User: My target is a bacterial helix-hairpin-helix DNA-binding motif class 1 domain-containing protein: MEKTESPQSLLDLNTASKEELMSINGIGPVLSARIIAGRPYRTVDDLLKVKGIGPKRLREFSPYVVVGKE

My starting minibinder is: SAKRELALLLLIILYYLEKDKFKDMLITAEKFLKLYKKEHGSKNKYFRKAVKNFKAGKYYEKKGIYDEDSYNAYLDIANNIARLVENQ

A model of the two together, with the target as the first chain:
Amino acid sequence: MEKTESPQSLLDLNTASKEELMSINGIGPVLSARIIAGRPYRTVDDLLKVKGIGPKRLREFSPYVVVGKE
Amino acid sequence: SAKRELALLLLIILYYLEKDKFKDMLITAEKFLKLYKKEHGSKNKYFRKAVKNFKAGKYYEKKGIYDEDSYNAYLDIANNIARLVENQ
Repeated sequence: MEKTESPQSLLDLNTASKEELMSINGIGPVLSARIIAGRPYRTVDDLLKVKGIGPKRLREFSPYVVVGKE
Repeated sequence: SAKRELALLLLIILYYLEKDKFKDMLITAEKFLKLYKKEHGSKNKYFRKAVKNFKAGKYYEKKGIYDEDSYNAYLDIANNIARLVENQ
């Protein structure tokens, strides 16, 4: 949990903890669990595969997340 | 106990949300909100947000509206109720 984060504090969709995901406004216990269950992601836009994440929510979350911190 | 019943109602709400059974979800959410209010009052911010989204969900269900905004309302009922259970 205390690993060095990106300079912008972006969360990697494939490795972020449930609690880290929930720090993003609009991601609560339900969506965070679904995001984790839907791993892996190849792009941020792949969040659209998650039930409850449509274009509006994707636009809201995209500034705070990344894929491919490896 | 009320704590256990609230937790069980959440599980049922999540089941109905996952199955897109929004009418049943709303019925179960109403039971949750009435029990929660009786046990804890109405001051918790997640309770107030859950009630707001519950009213929106009832409106959408009554009008037969099933778009991203309506699903977000249902999802936010569940999200806020989950936070109430976590914090009790």

Where do they meet?

Model: The binder's fourth helix lies across the target's Pro29, Val30, Leu31 and neighboring glycine-rich loops. Around this patch, acidic binder residues meet the target's Arg34, Lys51, Lys56 and Arg57. All structures and outcomes here are model predictions, untested by experiment.

User: How does binding shift, if at all, with Asn72→Tyr and Leu75→Met in the binder?

Model: Predicted binding shifts upward. Tyr72 still rests against target Arg57 but hydrogen-bonds to the Gly26 backbone instead. Met75 keeps target Val30 and Leu31 while leaving Gly52, and binder Asp76 loses its salt bridge. Either substitution could be responsible; both enter the parent sequence, the baseline for the next mutant.

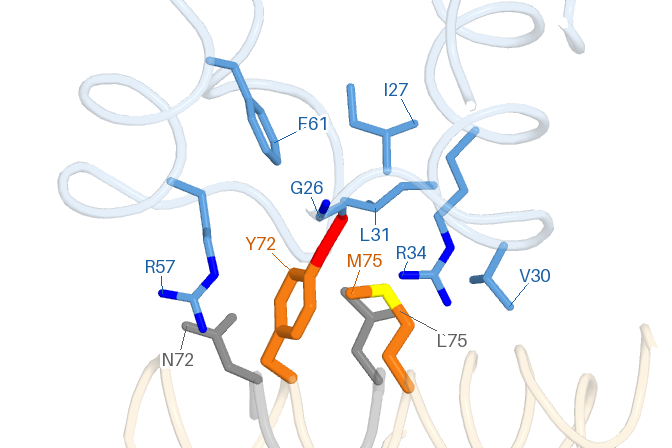
Asn72→Tyr and Leu75→Met near target Gly26, Val30, Leu31 and Arg57, with old side chains gray, new ones orange and target residues blue. Each close-up shows one of several predicted models, with close polar atoms joined by dashes; the text counts only contacts that most of the models share.

User: Would Leu17→Trp disrupt binding?

Model: Yes, predicted binding weakens. Leucine only grazes target Val30, Arg34 and Lys51, whereas tryptophan presses against them. Binder Tyr71 loses its hydrogen bond to Arg34 and Met75 loses Val30, suggesting that the large ring crowds its neighbors. Leu17 stays.

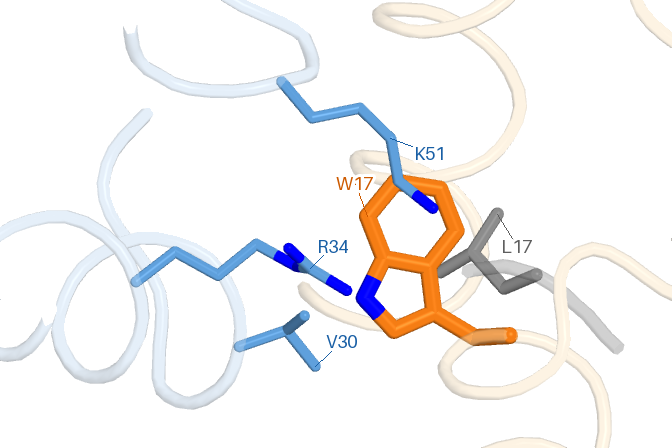
Leu17→Trp beside target Val30, Arg34 and Lys51.

User: Can Glu18→Ile with Tyr72→Trp out-bind the parent sequence?

Model: No, it is predicted to fall far short, with no reliable placement on the target. Isoleucine cannot reproduce Glu18's salt bridge to target Arg34, and tryptophan may fit poorly between Gly26 and Arg57. Neither is kept.

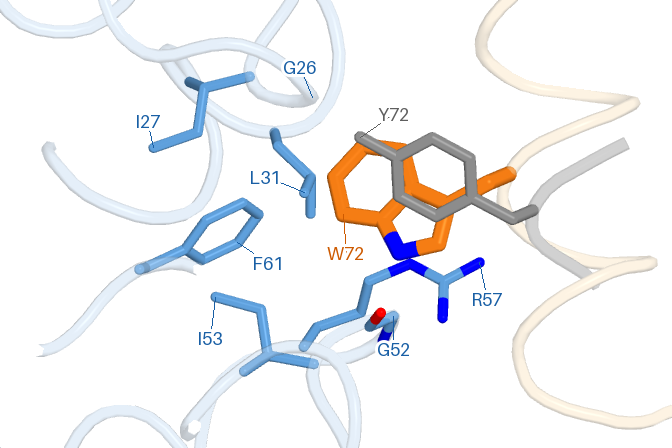
Tyr72→Trp, overlaid on the earlier pose, near target Gly26, Leu31 and Arg57.

User: Does Arg83→Leu retain, exceed or fall short of the parent's binding?

Model: It exceeds it in the model. Near the end of the fourth helix, arginine only brushes target Met22 and Pro29, while leucine settles against Pro29. A nonpolar side chain probably suits that ring better. Leu83 joins the parent sequence.

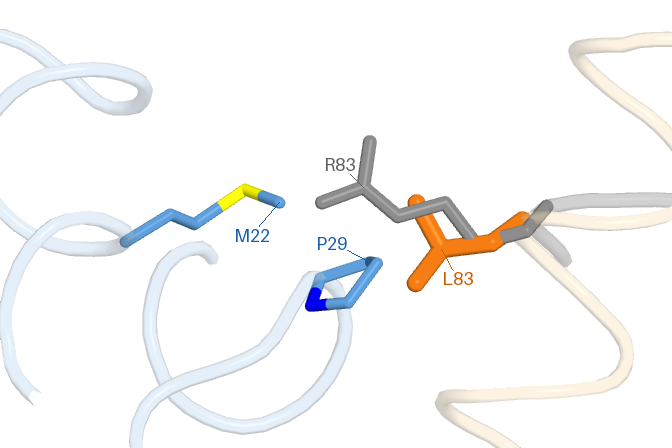
Arg83→Leu beside target Met22 and Pro29.

User: Which way does binding move with Tyr71→Ile and Leu83→Met?

Model: Downward, by prediction. Tyr71 hydrogen-bonds to target Arg34 and lies against Lys51 and Gly52; isoleucine hardly reaches Gly52. Met83 still contacts target Pro29, so losing tyrosine seems the likelier cause, though it is not isolated. Both are dropped.

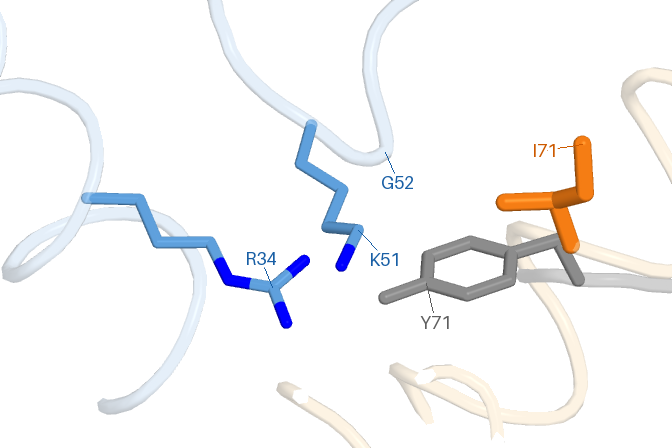
Tyr71→Ile near target Arg34, Lys51 and Gly52.

User: Would Glu68→Ile disrupt binding?

Model: Yes, predicted binding is severely disrupted, and no convincing complex emerges. Glu68 hydrogen-bonds to the target backbone at Gly54, Lys56 and Arg57, and pairs with Arg57's charge. Carboxylates suit the exposed backbone amides at the start of a helix, which isoleucine cannot satisfy. That probably explains the loss, and Glu68 stays.

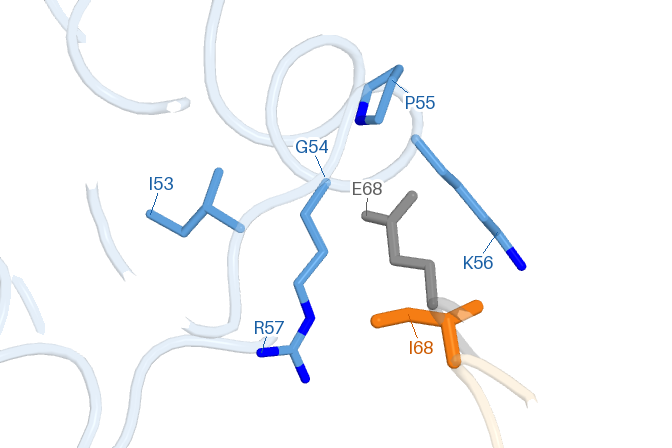
Glu68→Ile beside target Gly54, Lys56 and Arg57.

User: Can Leu17→His with Glu18→Met beat the parent sequence?

Model: No, modelled binding falls far short, and the binder's position is uncertain. Histidine puts a polar ring near target Val30, while methionine removes the charge that pairs with Arg34. Either could hurt, and neither is retained.

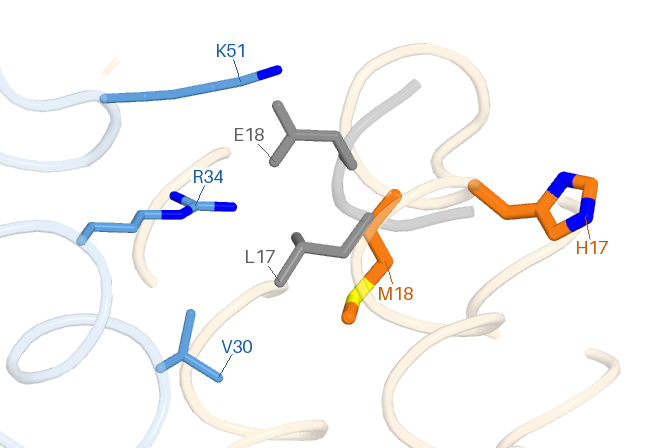
Leu17→His and Glu18→Met, overlaid on the earlier pose, near target Val30, Arg34 and Lys51.

User: How does Tyr71→Arg with Leu83→Met measure up?

Model: It falls far below the parent's predicted binding, without a dependable structure. Arginine replaces Tyr71's ring with a positive charge near target Arg34 and Lys51, so repulsion is plausible. The milder Ile71 mutant also carries Met83, which points to arginine for the extra damage. The parent stands.

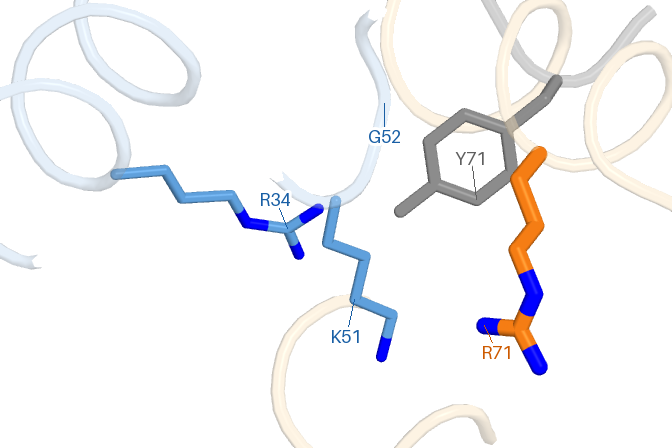
Tyr71→Arg near target Arg34, Lys51 and Gly52.

User: How does binding shift with Tyr72→Phe and Asn79→Gln?

Model: It shifts sharply upward in the prediction. Phe72 gives up the hydrogen bond to target Gly26 but stays against Gly26 and Arg57 and adds Leu31. Asn79 hydrogen-bonds to the target backbone only at Val30, whereas the longer Gln79 also bonds to Gly26, Gly28 and Leu31. Its extra reach appears to suit this turn. Both enter the parent sequence.

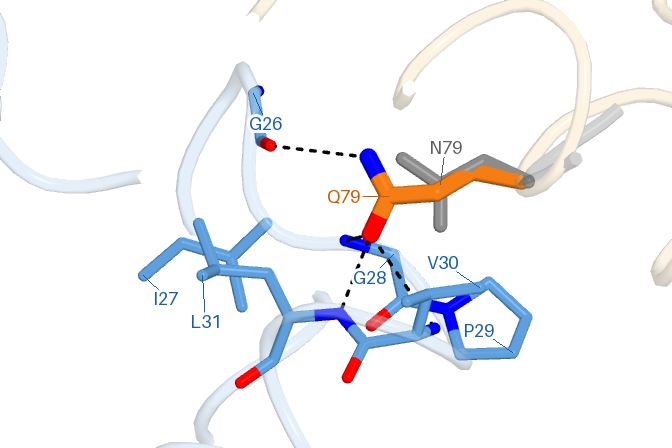
Asn79→Gln beside the target stretch from Gly26 to Leu31.

User: Would Lys52→Glu with Phe72→Tyr disrupt binding?

Model: Yes, computed binding drops steeply. Binder position 52, in the third helix, has no lasting target contact either way. Tyr72 leaves target Gly26 and Leu31 and sits against Lys56 and Arg57. Binder Glu68 and Asp69 lose their salt bridges to Arg57, although Asp76 gains one. Neither substitution is kept.

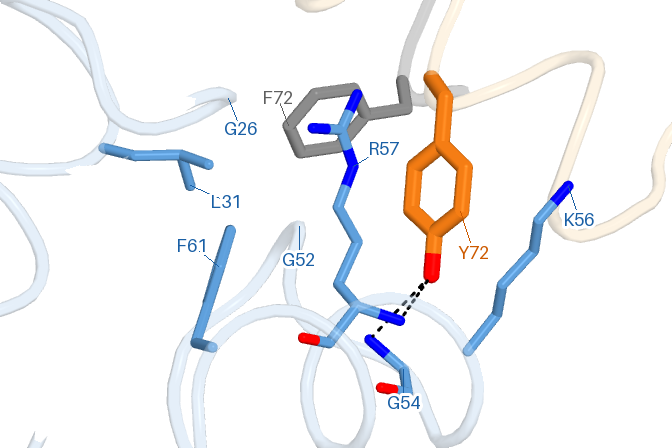
Phe72→Tyr near target Gly26, Leu31, Lys56 and Arg57.

User: Can Leu17→Ile with Asp20→Glu out-bind the parent?

Model: No, it is expected to fall short. Ile17 remains at the edge of the interface, and Glu20, in a binder loop, keeps the salt bridge to target Lys51 while adding some packing. These contacts do not explain the decline. The parent is unchanged.

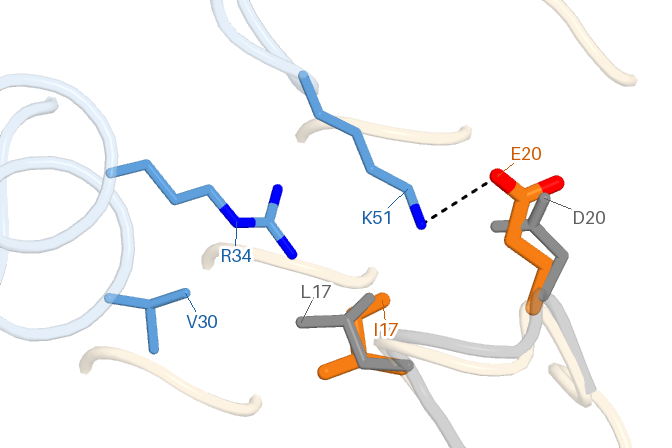
Leu17→Ile and Asp20→Glu near target Val30, Arg34 and Lys51.

User: Does Glu18→Phe with Glu68→Asp retain, exceed or fall short of the parent's binding?

Model: It falls far short in the model, which finds no trustworthy arrangement. Phenylalanine cannot form a salt bridge with target Arg34. Aspartate keeps its charge but may be too short to reach the target backbone around Gly54. Their effects cannot be separated, and both glutamates stay.

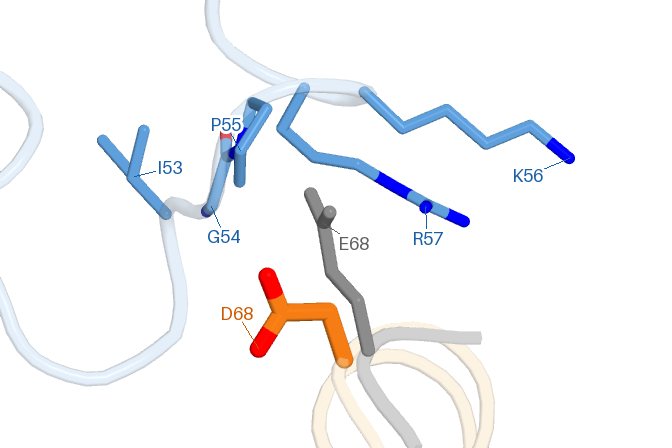
Glu68→Asp, overlaid on the earlier pose, near target Gly54, Lys56 and Arg57.

User: What shift comes from Phe72→Tyr alone?

Model: Predicted binding shifts downward. Tyrosine gains hydrogen bonds to the target backbone at Gly54 and Arg57 but abandons Gly26 and Leu31, and binder Glu68 loses its bond to Gly54. With Gln79 present, the hydroxyl seems to draw the ring from a better seat, so Phe72 stays. The steeper drop alongside Lys52→Glu suggests that substitution carries its own cost.

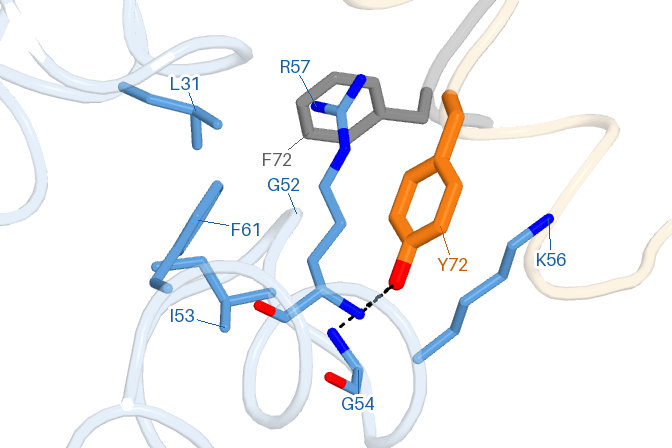
Phe72→Tyr near target Leu31, Gly54, Lys56 and Arg57.

User: Would Glu18→Arg with Ala78→Asn disrupt binding?

Model: Yes, predicted binding suffers greatly, leaving no credible bound structure. Arg18 would face target Arg34 with a like charge, and Asn78 adds polarity where alanine skims target Val30. Charge reversal is the likelier culprit, but both are discarded.

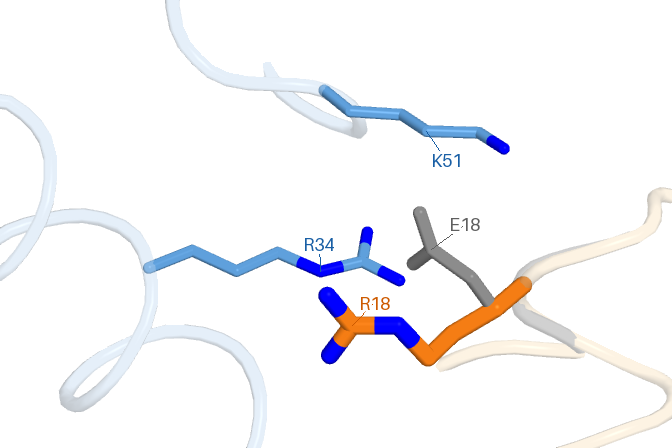
Glu18→Arg, overlaid on the earlier pose, near target Arg34 and Lys51.

User: Can Asp24→Glu out-bind the parent sequence?

Model: No, it roughly ties in the prediction. This second-helix position keeps its charge and makes no consistent target contact with either residue. Asp24 stays.

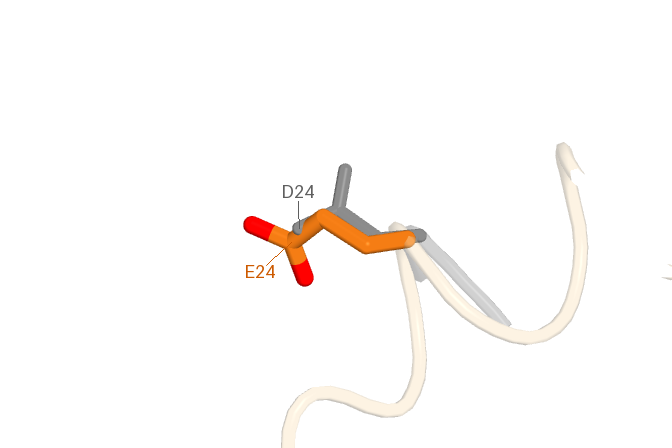
Asp24→Glu, with no target residue close enough to draw.

User: Where does Asp69→Asn stand against the parent?

Model: It retains about the same predicted binding. Salt bridges to target Lys56 and Arg57 give way to a hydrogen bond with Arg57, suggesting that this charge is dispensable. The parent keeps Asp69.

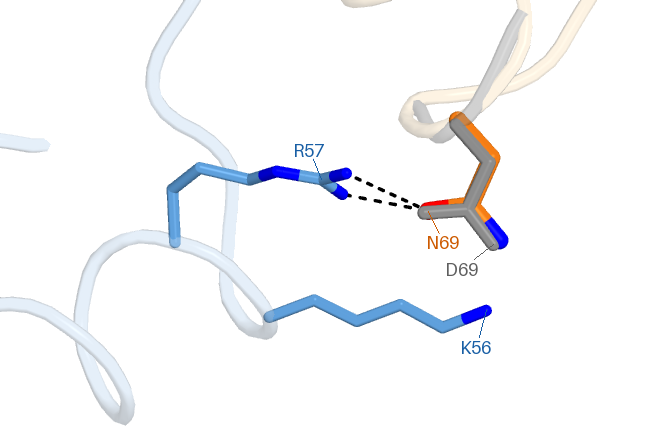
Asp69→Asn beside target Lys56 and Arg57.

User: Which design comes out best overall?

Model: The one carrying Asn72→Phe, Leu75→Met, Asn79→Gln and Arg83→Leu. It has a confidently modelled interface and is predicted to bind far better than the start: SAKRELALLLLIILYYLEKDKFKDMLITAEKFLKLYKKEHGSKNKYFRKAVKNFKAGKYYEKKGIYDEDSYFAYMDIAQNIALLVENQ

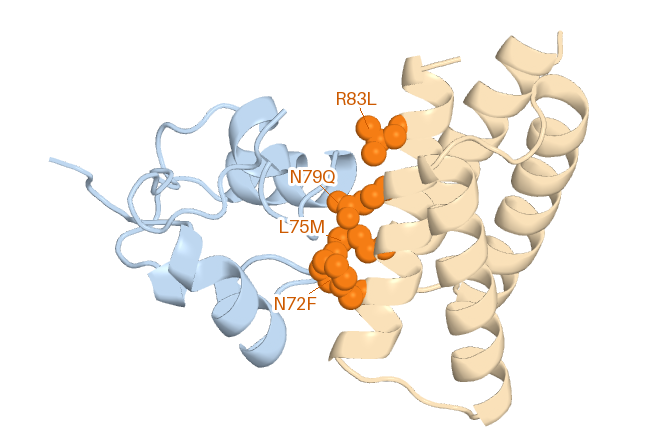
The final complex, with the target pale blue, the binder pale orange and side chains that differ from the start as orange spheres.

User: What does this target want from a binder?

Model: The predictions favor nonpolar side chains along the binder's fourth helix: Phe72 against target Gly26, Leu31 and Arg57, Met75 over Val30 and Leu31, and Leu83 on Pro29. They also favor long polar side chains that reach the target backbone, namely Glu68 and Gln79, although Met75 and Gln79 each arrive with another substitution. At the rim, binder Glu18 and Tyr71 hold target Arg34, while binder Asp20 pairs with target Lys51.

In the binder, the predictions argue against tryptophan at 17, isoleucine at 68, and tyrosine at 72 once Gln79 is present. Every mutant replacing Glu18 or Tyr71 also fares worse, though none changes them alone. Positions 24 and 69 tolerate conservative substitutions.